# Fitting a nanobody to a carrier domain

How does a protein grip a surface that mixes oily patches with charged and polar groups? It has to cover the hydrophobic parts without leaving a buried charge or hydrogen-bonding group unpaired. Our target, a carrier domain-containing protein from Gammaproteobacteria, poses this problem on a largely helical face, and our binder is a nanobody. All structures and outcomes here are computed, and none has been confirmed by experiment.

Target sequence: MGLDAVEFIISIEKHYSITLPDEDLEGLAVVGNFVVYVANACEMQNGNEIEFEEVYETVKCFLYRDFNIPANEINLKSHFVNDLGMG

Starting nanobody: QVQLVESGGGLAQAGGSLRLSCAASGRTSGIGVMAWFRQPPGKEREFVAAGRWRSGSTYYADSVKGRFTISRDNAKNTVYLQMNSLKPEDTAVYYCAAFARVPPGSREIRLYWGQGTQVTVSS

Predicted structure:
Amino acid sequence: MGLDAVEFIISIEKHYSITLPDEDLEGLAVVGNFVVYVANACEMQNGNEIEFEEVYETVKCFLYRDFNIPANEINLKSHFVNDLGMG
Amino acid sequence: QVQLVESGGGLAQAGGSLRLSCAASGRTSGIGVMAWFRQPPGKEREFVAAGRWRSGSTYYADSVKGRFTISRDNAKNTVYLQMNSLKPEDTAVYYCAAFARVPPGSREIRLYWGQGTQVTVSS
């Protein structure tokens, strides 16, 4: 995972007050995979049953805000590095 | 540890149906979410569907919404993926996944994968 993707993951961890283990993240470099993992971490770590769709909207918001990636270029199949250029 | 075993894959015609099963065993008490992913030929593994273990709420990739249904056997640690209106682009190795605490009571979460089951949809 590239440096931009690491920074993005850290910003999501801080936003939701969750911890995402490095071991699992290599296979989760696709947006939809990441959304599911974040939503699960919110419930299991903080007892917060957040909607999967809300997490996806937050992910899109942060990608636009911090990396200038328009929401219309993002879908659940997008790879953070290969498709969105987060190297 | 959590072990996941998928079954039910095979060959289908376009417009047909298949039902995948995933049995979880081992330290299953920490499981919070069960999910299905798939890896099409030559592509990255992609999210298909997820279900929360306790509440039963579900979430689907746009490409399968309305055609696929994730469900759970209340009496078992088993999750299903009912796949209807199959298309050739649904051809992939389908993986079951579990998000679980390790160890129990920890904030640390692990993602466990099954071995995968091949689904092939011919036109």

Numbering runs sequentially along each chain, without an antibody numbering scheme. Edits are always to the binder, whose three variable loops are CDR1, CDR2 and CDR3. Each design is compared with the template, the best design so far.

## G30S

G30, in CDR1, only grazes target M44. If we introduce serine, does binding go down? No, it is predicted to hold steady. Serine grazes M44 too, so its hydroxyl seems to add little. The template stays.

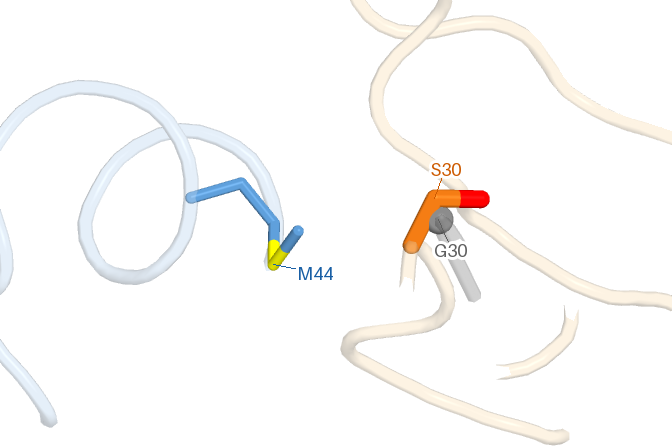
G30S near target M44, with the old side chain in gray, the new one in orange and target residues in blue. Each close-up shows one of several predicted models, with close polar atoms joined by dashes; the description keeps to bonds found in a majority of the models.

## L111Q

L111, in CDR3, lies against target D24 and L28, and its backbone hydrogen-bonds to D24. Is glutamine a good idea or a bad one? A good one: predicted affinity rises sharply. Q111 gives up those contacts and rests on target Y37, while binder A50 reaches target F52. A polar amide may suit the neighborhood of acidic D24 better than leucine does. This design becomes the template.

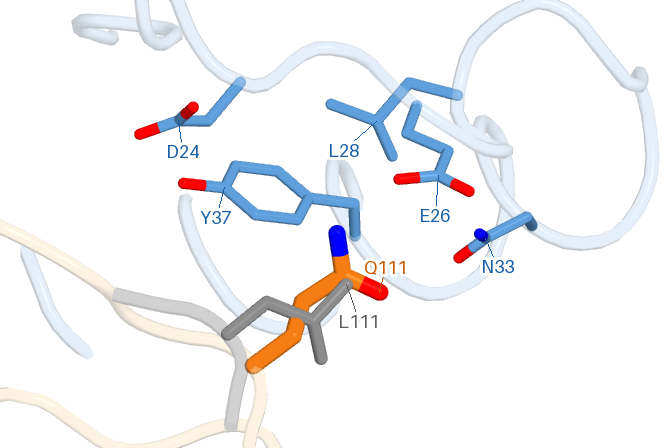
L111Q with target D24, L28 and Y37.

## S55Y and R107Q

S55, in CDR2, hydrogen-bonds to target E49. R107, in CDR3, hydrogen-bonds to target Q45 and the backbone of S17. Would this pair be a gain or a loss? A large predicted loss, with no reliable bound arrangement. Tyrosine may crowd E49, or glutamine may lack arginine's reach, but the two cannot be separated.

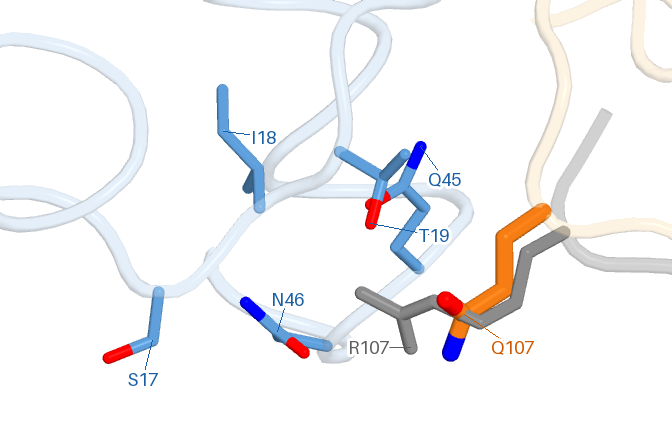
R107Q with target S17, Q45 and N46.

## S57T and R107Y

S57, in CDR2, brushes target E49 and F52, while R107 links target S17 and Q45. How would you rate these edits? Harmful, the prediction says. T57 gains a hydrogen bond to E49, but Y107 keeps only its packing and backbone bond with Q45. Losing arginine's other hydrogen bonds plausibly outweighs the gain.

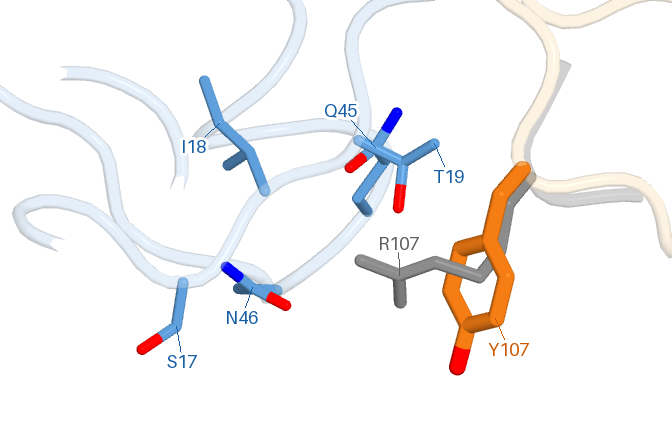
R107Y with target S17, Q45 and N46.

## Y59I and F99S

Y59, in CDR2, contacts target F52, E53 and L76 and hydrogen-bonds to E53. F99, in CDR3, covers target V36, Y37 and N40. Does binding go down with both replaced? Yes, it is predicted to drop. I59 keeps the packing and adds target Y56, but has no hydroxyl for E53. S99 trades its packing for a backbone bond to N40. Either loss could be responsible.

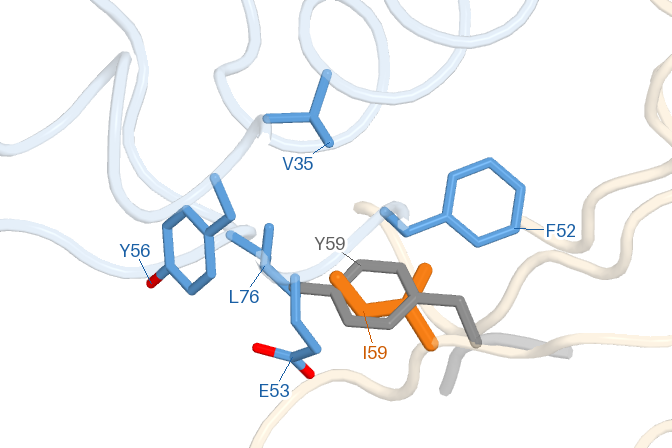
Y59I with target F52, E53, Y56 and L76.

## V33E and R107S

V33, in CDR1, sits against target V36, N40 and F52, with a backbone bond to N40. R107 holds target S17 and Q45. Good idea or bad? Bad: predicted binding falls steeply, and no convincing complex emerges. Glutamate would push a charge into a partly oily spot, and serine is much shorter than arginine, so both are suspects.

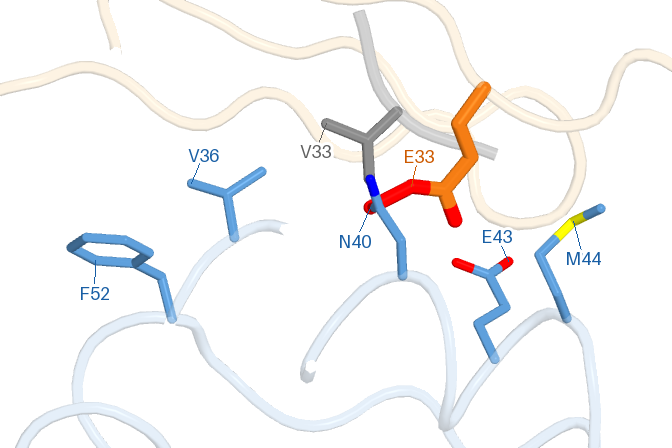
V33E with target V36, N40 and F52.

## F99L

The ring of F99 spans target V36, Y37 and N40. Would leucine be a gain or a loss? Neither, by prediction. It covers the same residues, which suggests that aromaticity is optional here. The template is unchanged.

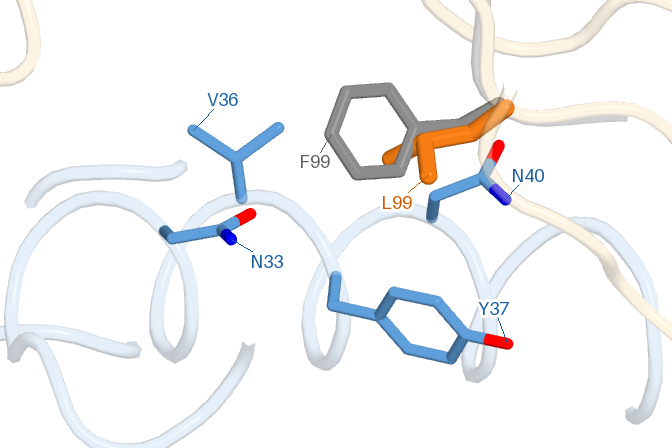
F99L with target V36, Y37 and N40.

## F99N

How would you rate asparagine in place of F99, on that same target patch? Very harmful to predicted binding. N99 hardly reaches V36, Y37 and N40, and binder V33 and A50 both lose target F52. Asparagine resembles leucine in shape but is polar, so the patch probably needs a hydrophobic cover.

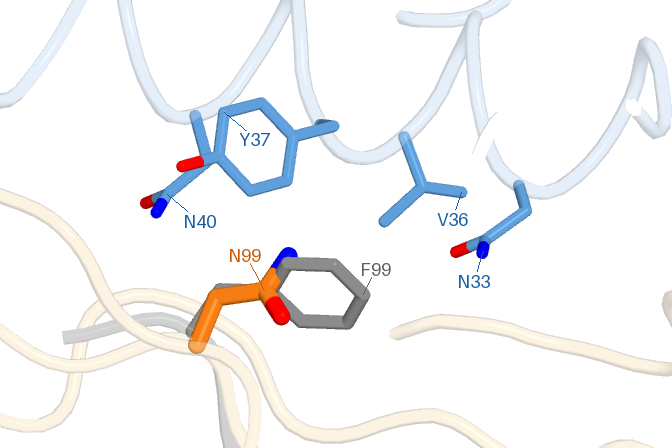
F99N with target V36, Y37 and N40.

## V33A

V33 nestles among target V36, N40 and F52. If we trim it to alanine, does binding go down? No, predicted binding is about the same. A33 only skims V36 and N40, while binder A100 gains a backbone bond to N40 and binder V102 meets target Y37. These new contacts may compensate. We keep the template.

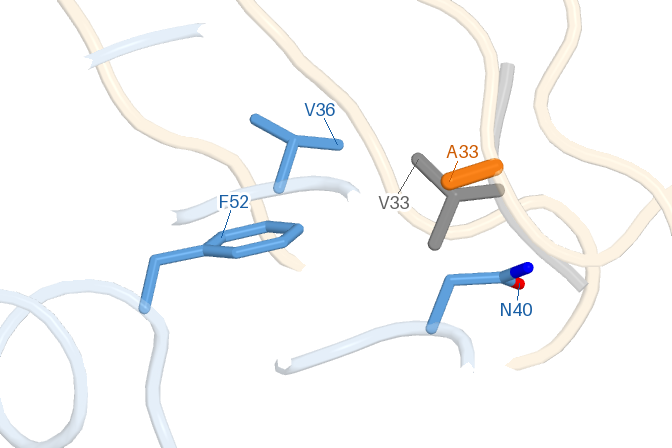
V33A with target V36, N40 and F52.

## I31T

I31, in CDR1, makes glancing contact with target M44. Is threonine a good idea or a bad one? Neither, really: modelled binding holds steady. T31 has no lasting target contact, and there was apparently little to lose. The edit is not kept.

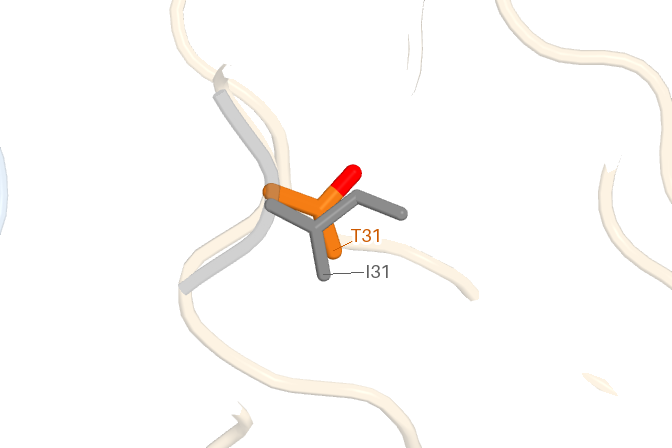
I31T, with no target residue close enough to draw.

## Q111M

Q111 rests on target Y37. Would methionine be a gain or a loss? A predicted loss. M111 keeps Y37 and adds a backbone bond to target D24, so the contacts do not explain the drop. With leucine also trailing glutamine, the position seems to prefer polarity.

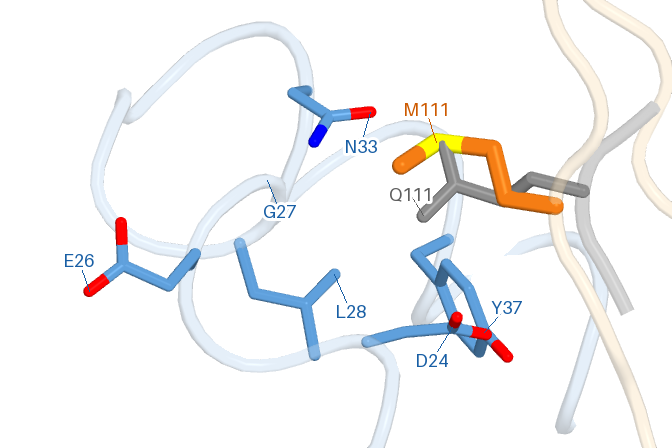
Q111M with target D24 and Y37.

## F99L and P103G

F99 covers target V36, Y37 and N40, while P103, also in CDR3, has no steady contact. How would you rate the pair? Beneficial to predicted binding. L99 covers the same patch, and G103 stays clear of the target. Since F99L alone was neutral, glycine may help by letting the loop relax, perhaps together with leucine. Both edits enter the template.

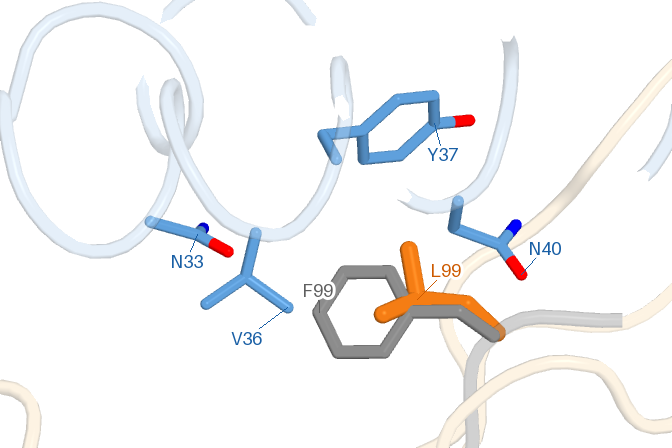
F99L with target V36, Y37 and N40.

## G32A

G32, in CDR1, lies at the fringe of target N40, E43 and M44. Does adding a methyl group make binding go down? Yes, the predicted drop is large, and the binder finds no dependable placement. There may be no room for a side chain, or the loop may need a backbone shape that only glycine adopts easily.

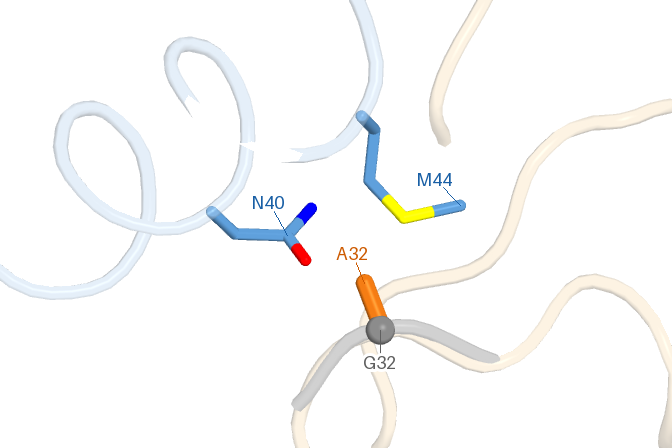
G32A laid onto the earlier design's pose, with target N40 and M44.

## V33A, L99M and Q111L

V33 contacts target N40 and F52, L99 covers target V36, Y37 and N40, and Q111 now hydrogen-bonds to target N33. Good idea or bad? Bad, as predicted binding drops. A33 keeps only N40, M99 shifts toward target A41 and M44, and L111 returns to target D24. Binder R52 also loses its salt bridge to target E43. The earlier comparison at 111 makes leucine the likeliest cause, though it is not isolated here.

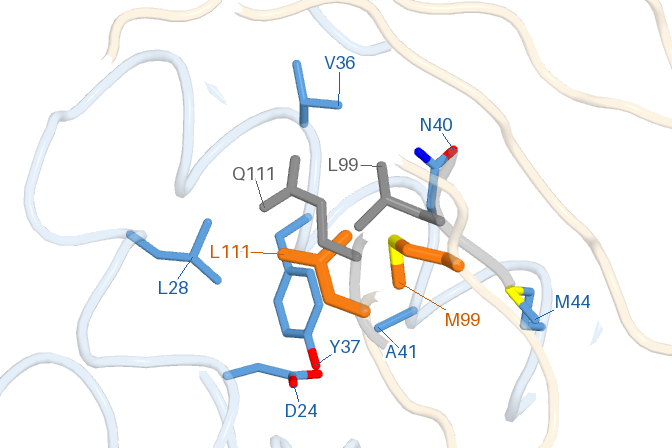
L99M and Q111L with target D24, Y37, N40 and M44.

## G30S, V33A and G105D

G30 grazes target M44, V33 contacts target N40 and F52, and G105, in CDR3, has no steady partner. Would these be a gain or a loss? A predicted gain. S30 still grazes M44, A33 leans on N40, and D105 stays off the target. In the binder's framework, E44 picks up target H79 and R45 bonds to target N33. The first two edits were each neutral on an earlier template, hinting at G105D or the combination, but the contacts offer no clear cause. All three are carried forward.

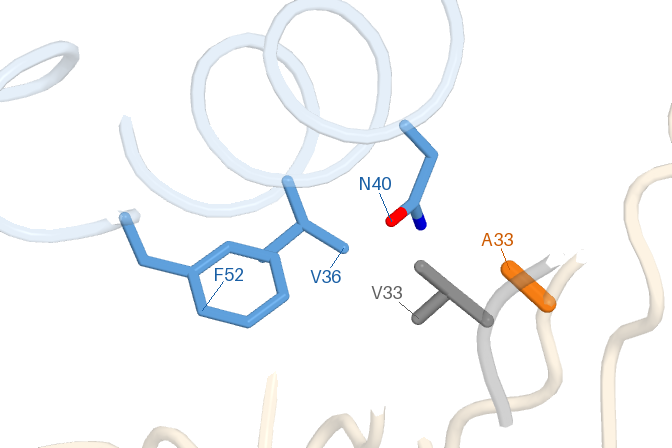
V33A with target V36, N40 and F52.

## R52D, A100S and R101F

R52, in CDR2, forms salt bridges with target E43 and E49 and bonds to the target backbone at A39 and I50. In CDR3, A100 brushes target M44, and R101 packs against M44 and bonds to its backbone. How would you rate this set? Very harmful by prediction, leaving no credible complex. Aspartate facing two glutamates should be repelled, although the other edits may contribute.

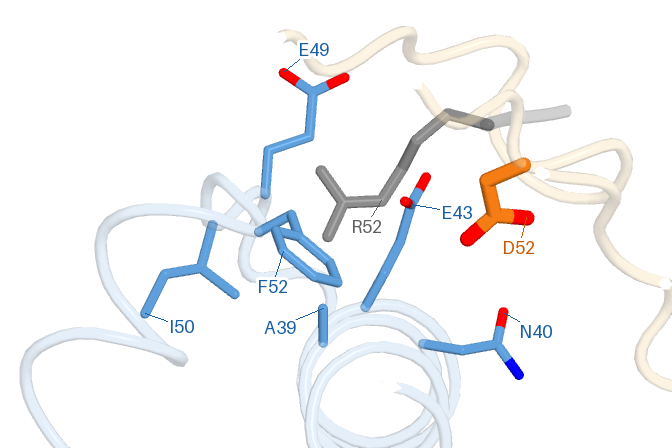
R52D with target E43, E49 and F52.

## R54S, S57G and R107Y

R54, in CDR2, pairs with target E43, and S57 skims target E49 and F52. R107 now lies on target I18 and hydrogen-bonds to S17, T19, Q45 and N46. Does binding go down? Yes, it is predicted to plunge, and the bound position becomes uncertain. Removing two arginines from an acidic target is a plausible cause, but no edit is tested alone.

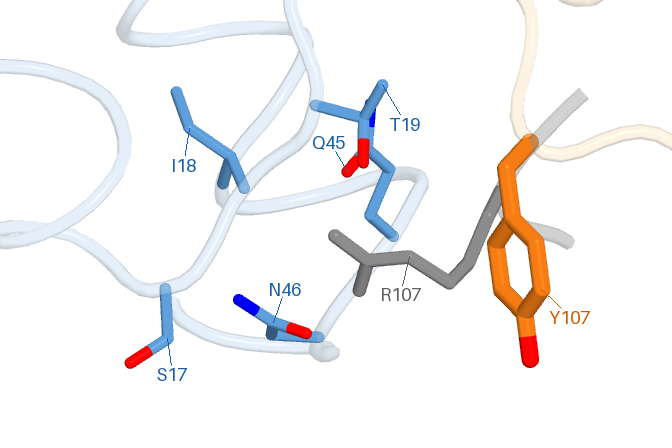
R107Y with target S17, T19, Q45 and N46.

## L99I

L99 now covers target Y37, N40 and M44. Is isoleucine a good idea or a bad one? Neither: predicted affinity is about level. I99 touches the same residues, so the patch seems tolerant of different hydrophobic shapes. Leucine stays.

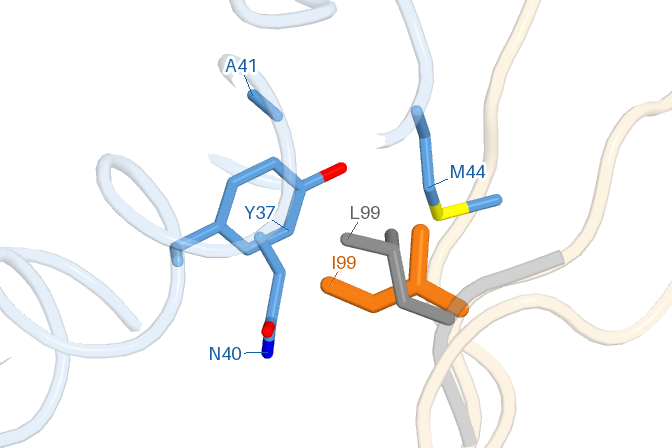
L99I with target Y37, N40 and M44.

## R107N and R110K

R107 reaches target S17, I18, T19, Q45 and N46, and R110, in CDR3, forms a salt bridge with target E23. Would this pair be a gain or a loss? A predicted loss. N107 retains only Q45, and K110 scarcely meets E23 despite its positive charge. Arginine's reach and broad hydrogen-bonding tip may matter at either position.

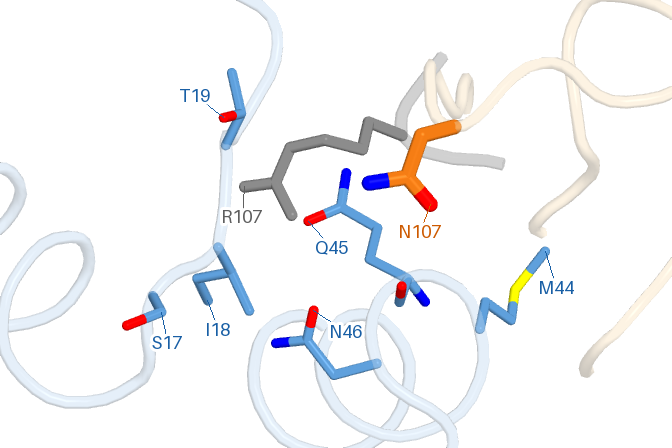
R107N with target S17, T19, Q45 and N46.

## What this target wants

The best design carries G30S, V33A, F99L, P103G, G105D and L111Q. It is predicted to bind far better than the start, with a confidently modelled interface.

Final nanobody: QVQLVESGGGLAQAGGSLRLSCAASGRTSSIGAMAWFRQPPGKEREFVAAGRWRSGSTYYADSVKGRFTISRDNAKNTVYLQMNSLKPEDTAVYYCAALARVGPDSREIRQYWGQGTQVTVSS

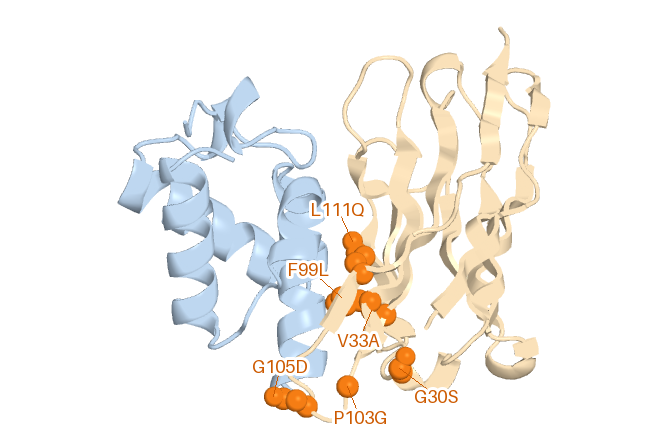
The final complex, with the target in pale blue, the binder in pale orange and side chains that differ from the start as orange spheres.

The predictions favor a hydrophobic side chain at binder position 99, over target Y37 and N40, where phenylalanine, leucine and isoleucine all serve. They favor glutamine over leucine or methionine at 111 and glycine at 32, and they accept valine or alanine at 33. G103 and D105 accompany predicted gains without steady target contact.

Around this center, the models favor keeping binder R52 and R54 at the target's E43 and E49 patch, R107 between target S17 and N46, R110 at target E23, and Y59 at target E53. That evidence is less direct, because these residues were only changed alongside others. Binder F47 and I109 add hydrophobic packing but were never varied.

The predictions argue against small polar residues at 99, against even a methyl group at 32 and, more tentatively, against an acid at 33 or 52 or giving up the arginines that meet the target's carboxylates and backbone.